# Editing an antibody against Entamoeba ribosomal protein L38

Our target is the putative 60S ribosomal protein L38 from Entamoeba: MRELNLKRVGWFPKQVQEFKQILKLLKSGSIRAVRVKTNGENTKFKVRCAKYLYTYICADKAKAEELKKAIPKDIHVVEIAKKAPKAE

Our starting binder is an antibody Fv: VH: QVQLVQSGAEVKKPGASVKVSCKASGYTFLEYTLNWVRQAPRQGLEWMGMIYPLLGTTRYAQKFKDRVTMTRDTSTSTVYMELSSLRSEDTAVYYCARISLSNPALRISYWGQGTLVTVSS VL: DIVMTQTPLSLSVTPGQPASISCRSSESLVDDEGINYLYWYLHKPGQPPQLLIYLASKRFSGVPDRFSGSGSGTDFTLKISRVEAEDVGVYYCMQAWGGSRTFGGGTKVEIK

Binder residues carry H: or L: for the heavy or light chain, numbered sequentially along each, and target residues have no prefix. Every structure here is generated by a model, and every effect on binding is predicted from those structures rather than measured.

Let's take the site in three parts. CDR-H2 lies against the helical residues K27 and S28 and reaches A70 on another helix. CDR-H1 meets a loop carrying K73 and D74. The light chain faces a basic patch, with R8 in a loop and R32, R35 and R48 on strands. We compare each variant with the current lead, which at first is the starting design.

## The heavy loops and CDR-L1

We begin with H:Y52→S and L:D32→W, and predicted affinity is lower. In the lead, the tyrosine rests against K27, S28, G29 and P72 and hydrogen-bonds to the backbone of A70, while the aspartate forms a salt bridge with R48. Serine lacks that reach and tryptophan lacks that charge. Either loss could matter, but the variant has no reliably modelled position to inspect.

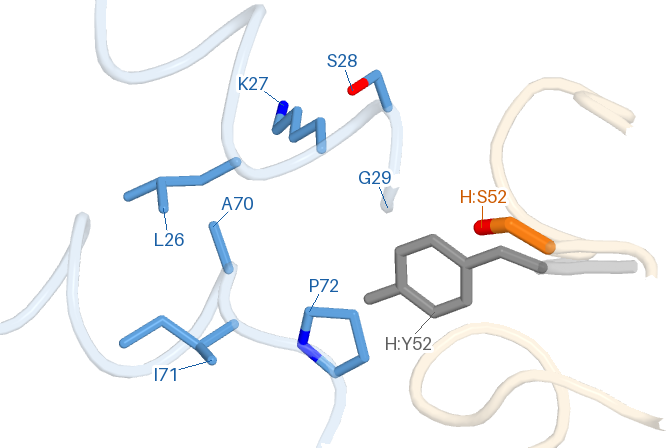
H:Y52→S is overlaid on the earlier pose near K27, S28, G29, A70 and P72, with the old side chain gray, the new one orange and target residues blue. Throughout, dashed lines are the polar contacts of just the one model drawn; the text goes by what most predictions agree on, which may be fewer bonds.

Next come H:E31→D and L:I35→N, which also lower predicted affinity. The glutamate lies against K73, their backbones hydrogen-bonded, and the isoleucine only grazes R35 and H76. One edit shortens an acid and the other makes a hydrophobic position polar. With the new complex uncertain, we cannot separate their effects.

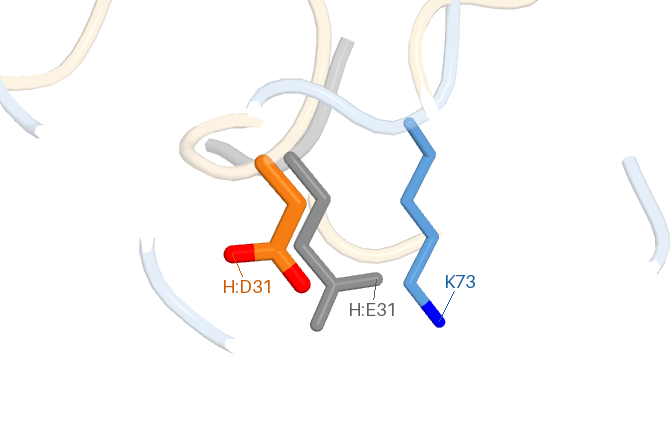
H:E31→D is overlaid on the earlier pose beside K73.

What about H:Y52→R with H:S100→R? Predicted affinity is lower, and the binder's placement is unclear. The tyrosine ring is gone again, while the CDR-H3 serine has no lasting contact to lose. Extra positive charge may be unwelcome at a site so rich in lysine and arginine.

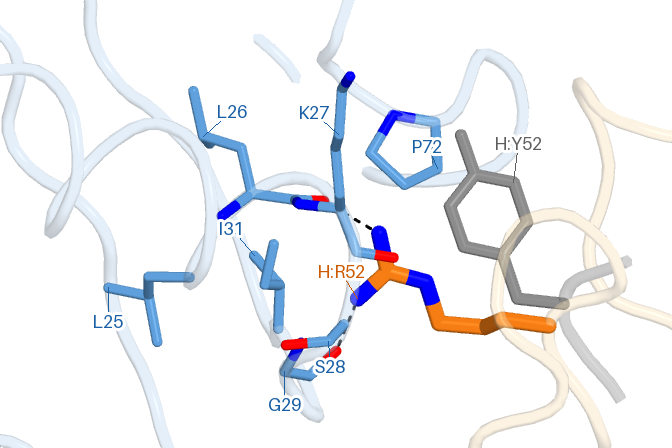
H:Y52→R appears among L26, K27, S28, G29, I31 and P72.

The single edit H:T58→I gives higher predicted affinity and becomes the current lead. Neither side chain keeps contact with the target, but the binder shifts. H:L54 now meets A70, H:L55 meets L26 and H:T57 meets K27, while H:Y52 leaves K27, S28 and G29. The benefit seems indirect, perhaps a better seating of CDR-H2 against the helices.

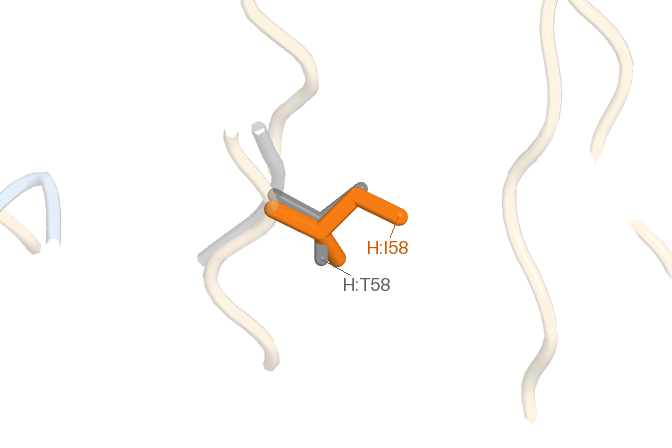
H:T58→I is shown with the old binder overlaid on the new pose and no target residue close enough to draw.

## Around the helices and the K73 loop

One position along, H:R59→V leaves predicted affinity about the same, so we keep the arginine. It touches G29 and hydrogen-bonds to its backbone. Valine keeps the touch without the bond, and L:Y37 picks up A33. That hydrogen bond appears dispensable here.

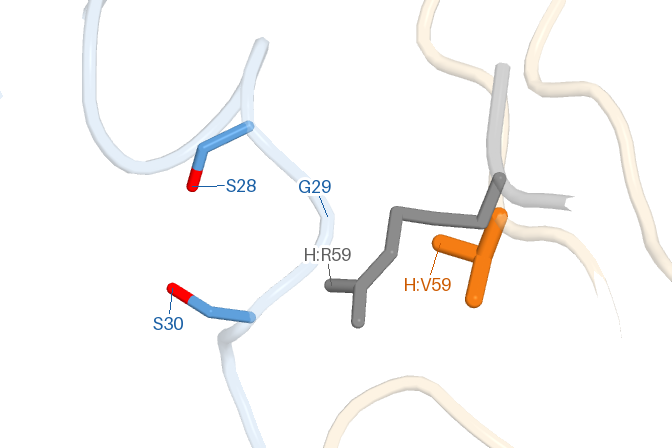
H:R59→V sits beside S28, G29 and S30.

With H:L55→S, predicted affinity is much lower. The leucine nestles against L23, L26 and K27, a helical surface offering leucines and the hydrocarbon stem of a lysine. A small polar serine would probably leave that surface uncovered, although the variant yields no dependable structure.

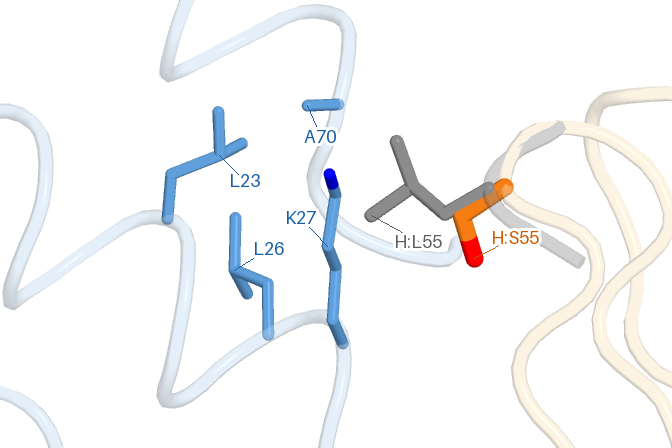
H:L55→S is overlaid on the earlier pose near L23, L26, K27 and A70.

Now we pair H:E31→D with L:S100→D. Predicted affinity is higher, and both edits carry forward. H:D31 keeps the glutamate's contacts and adds a salt bridge to K73, while L:D100, like the serine before it, makes no regular contact. In CDR-H3, H:S102 gains contact with H76, including a bond to its backbone, and H:L106 reaches K73. The salt bridge is a tempting explanation, but the same heavy-chain edit also belongs to a losing pair, and no variant tests it alone.

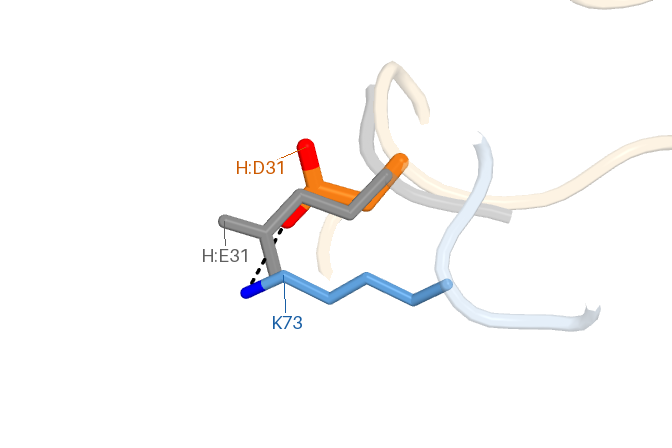
H:E31→D is shown next to K73.

Back in CDR-H2, H:R59→H sends predicted affinity much lower. In this lead the arginine lies against G29 and hydrogen-bonds to S30, and histidine only brushes them. The losses spread: H:L54 leaves A70, H:L101 leaves D74, and H:S102 loses its backbone bond to D74. Since valine is tolerated, the ring's shape is a likelier culprit than the missing charge.

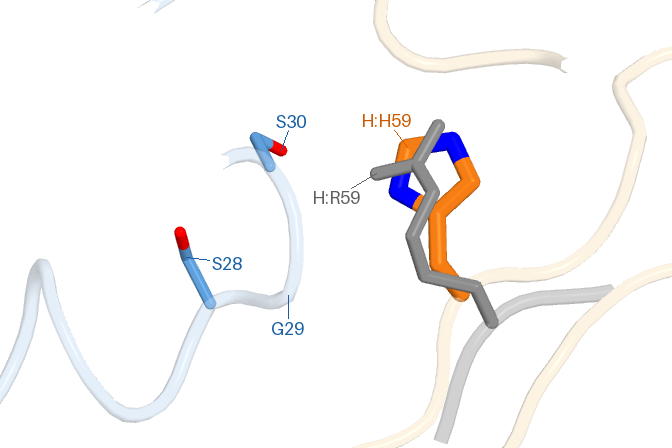
H:R59→H appears with S28, G29 and S30.

Removing a CDR-H3 side chain with H:L101→G makes little difference to predicted affinity, and the lead stands. The leucine's contact with D74 nearly vanishes. Meanwhile H:R59 bonds to the backbone of G29 and L:E27 forms a salt bridge with R32, which may compensate.

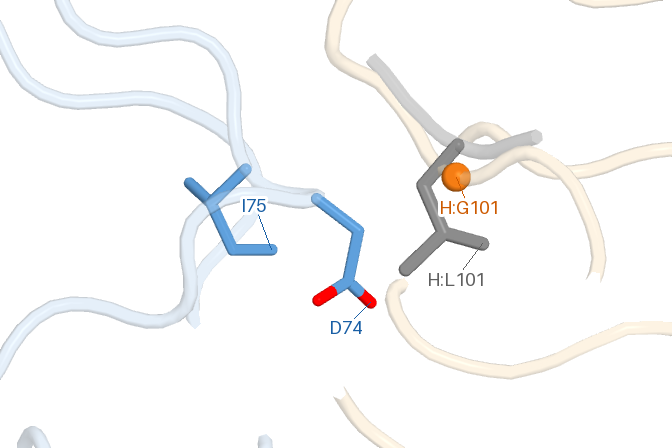
H:L101→G is shown beside D74 and I75.

## The K27–S30 stretch and D74

H:T57→V swaps a hydroxyl for a methyl, and predicted affinity comes out much lower. Threonine both touches K27 and hydrogen-bonds to its backbone. Valine, almost the same shape, keeps only the touch. This is a clean comparison, and it suggests that the hydroxyl is what matters near the end of this helix.

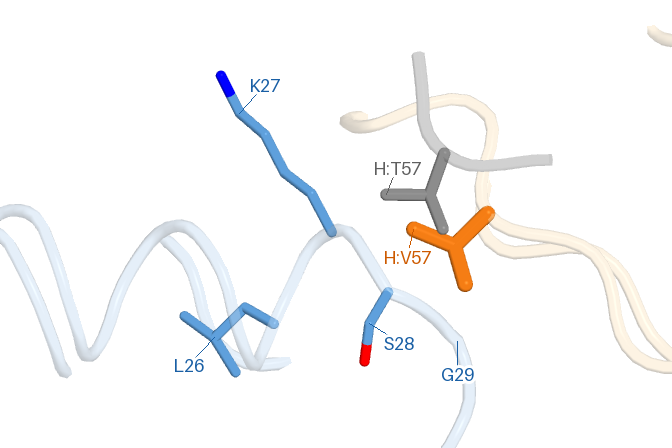
H:T57→V lies near L26, K27, S28 and G29.

At the same position, H:T57→E also gives much lower predicted affinity, with no trustworthy placement. Glutamate is polar, but it is longer and its charged side chain cannot donate a hydrogen bond to a backbone carbonyl. Any attraction to K27 apparently fails to replace the threonine's bond.

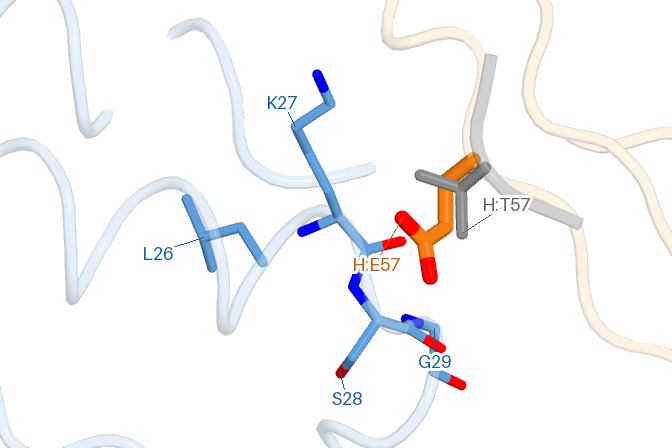
H:T57→E is overlaid on the earlier pose beside L26, K27, S28 and G29.

Take H:T33→K together with L:D32→M: predicted affinity is far lower. The threonine holds D74 through both backbone and side-chain hydrogen bonds, and the aspartate pairs with R48. Lysine complements the charge of D74 but may be too long for the space, and methionine cannot form a salt bridge. The modelled complex is too uncertain to tell which matters more.

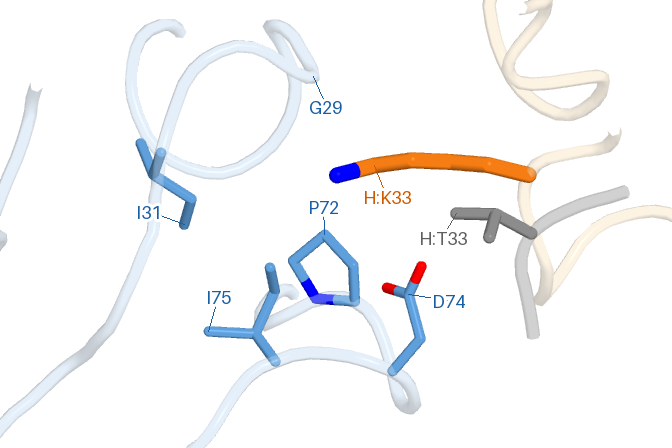
H:T33→K appears among G29, I31, P72, D74 and I75.

For H:R59→Y, predicted affinity is much lower. Tyrosine keeps G29 and reaches I75, but gives up the bond to S30, and the binder moves. H:Y52 trades its backbone partner A70 for K69 and meets I71, while H:L54 loses A70 and H:L55 loses L26. As with histidine, a ring here seems to unseat its neighbours.

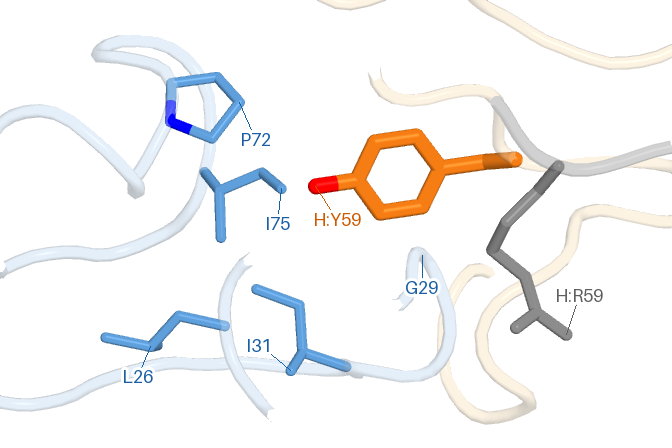
H:R59→Y is shown near G29, I31, P72 and I75, with the old binder overlaid on the new pose.

## CDR-H3 and the CDR-H2 leucines

The adjacent edits H:S100→P and H:L101→F bring higher predicted affinity, and this becomes the current lead. Phenylalanine keeps the leucine's contact with D74 and extends to I75. Proline, like serine, has no persistent partner. H:L106 moves from K73 to D74, and H:S102 no longer rests against H76. The broader ring may cover the target loop better, and proline may stiffen CDR-H3, but the credit belongs to the pair.

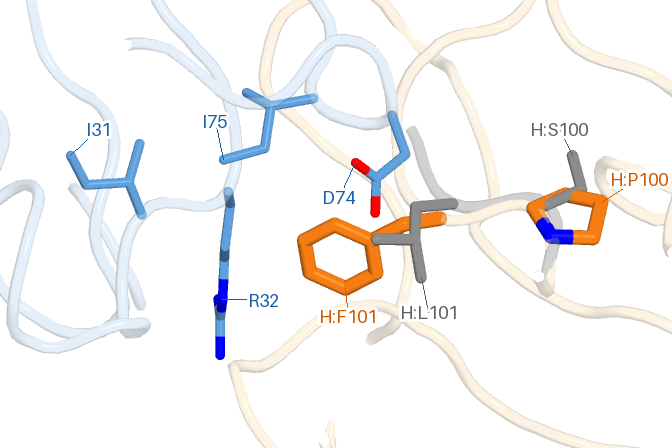
H:L101→F and H:S100→P appear with I31, R32, D74 and I75.

Combining H:L54→G with H:P104→Q makes predicted affinity much lower. In the lead, the leucine touches A70 and the proline touches H76. Both edits remove a nonpolar side chain and allow more backbone freedom, which could loosen the loops. We have no reliable new structure to check that against.

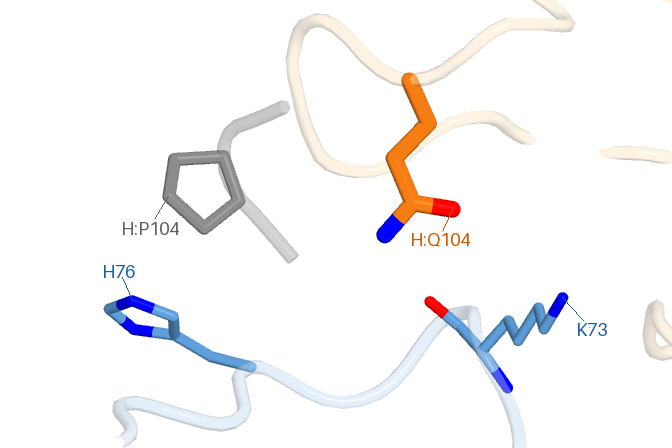
H:P104→Q is overlaid on the earlier pose near K73 and H76.

Then we have H:L55→V with H:N103→G, and predicted affinity is again far lower. Valine retains K27 and A70 but falls short of L26. The asparagine lies along D74 and I75 and hydrogen-bonds to the backbones of K73 and D74, whereas glycine merely skims H76. Elsewhere H:Y32 gains D74, H:Y52 switches its bond from A70 to K69 and meets I71, and H:L54 loses A70. Either shortened side chain could be responsible.

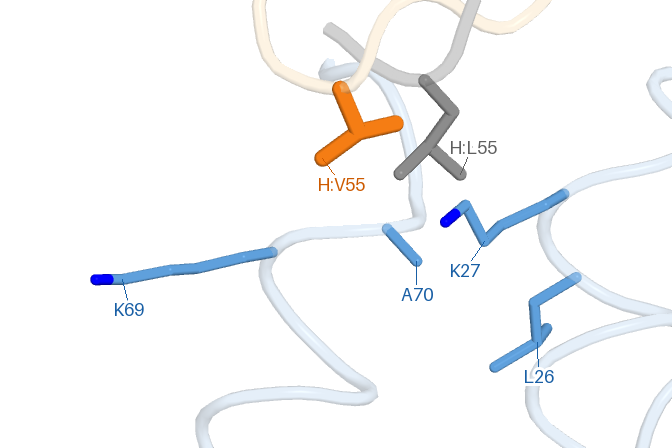
H:L55→V sits near L26, K27, K69 and A70.

## CDR-L3 and CDR-L2

On the light chain, L:G98→T leaves predicted affinity essentially unchanged and is not kept. This CDR-L3 glycine has only a glancing contact with R32, and threonine has a similarly faint one with S30. H:R59 gains a bond to the backbone of S28, with no evident net benefit.

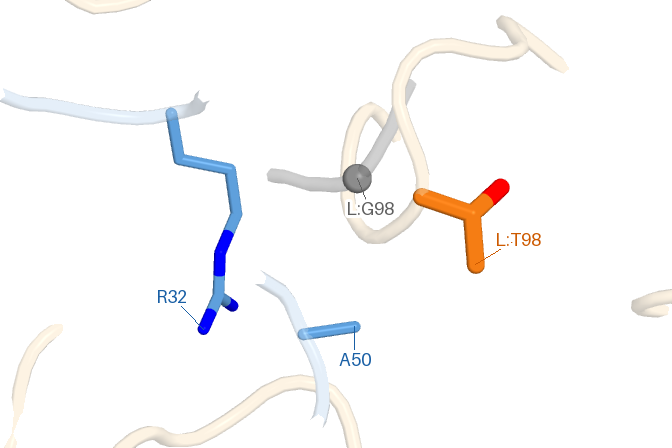
L:G98→T is shown with R32 and A50.

In CDR-L2, L:F60→L yields higher predicted affinity and is kept. Neither residue stays in touch with the target. H:R59 bonds to the backbone of S28, and H:N103 loses I75. That same bond appears in the previous variant without a gain, so the contacts do not explain this result.

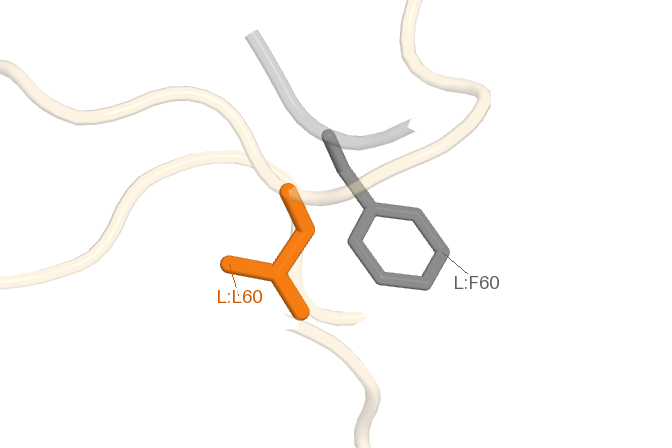
L:F60→L is shown with no target residue close enough to draw.

## The whole interface

That last variant is our best design, with much higher predicted affinity than the start and a confidently modelled interface. It carries H:E31→D, H:T58→I, H:S100→P, H:L101→F, L:F60→L and L:S100→D.

Here is its sequence: VH: QVQLVQSGAEVKKPGASVKVSCKASGYTFLDYTLNWVRQAPRQGLEWMGMIYPLLGTIRYAQKFKDRVTMTRDTSTSTVYMELSSLRSEDTAVYYCARIPFSNPALRISYWGQGTLVTVSS VL: DIVMTQTPLSLSVTPGQPASISCRSSESLVDDEGINYLYWYLHKPGQPPQLLIYLASKRLSGVPDRFSGSGSGTDFTLKISRVEAEDVGVYYCMQAWGGDRTFGGGTKVEIK

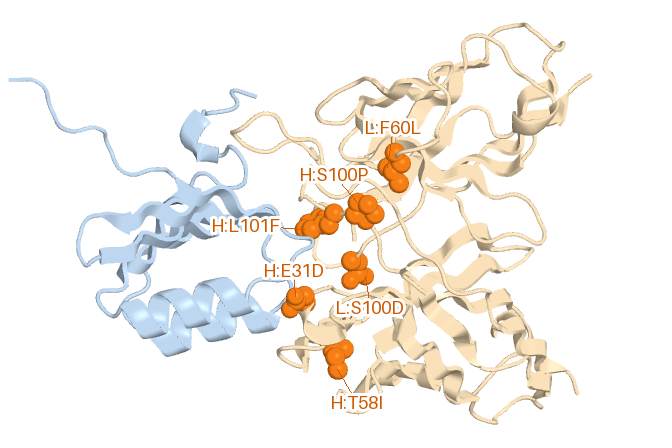
The final complex has the target in pale blue, the binder in pale orange and the side chains that differ from the start as orange spheres.

So what does this target want? At the helices, the predictions favor a hydrophobic side chain with leucine's reach at H:55 and a small hydrogen-bond donor at H:57, both supported by single edits. They also favor keeping H:Y52 and H:L54 against A70, though that evidence comes from pairs. H:59 accepts arginine or valine.

Along the loop from K73 to H76, the favored design offers hydrogen bonds from H:D31, H:T33, H:S102 and H:N103, many to the target's backbone, with H:F101 and H:P104 supplying nonpolar surface. At the basic patch, it sets the acids L:D32 and L:E33 against R48 and R35, and the aromatics L:Y37 and L:W97 against R32.

The predictions argue against rings at H:59, a small polar residue at H:55 and losing the hydroxyl at H:57. More tentatively, they disfavor long basic residues at H:33 or H:52, glycine at H:54 or H:103, and removing the acid at L:32. What they favor is keeping those anchors while varying the positions around them, including ones such as H:58 and L:60 that have no steady hold on the target.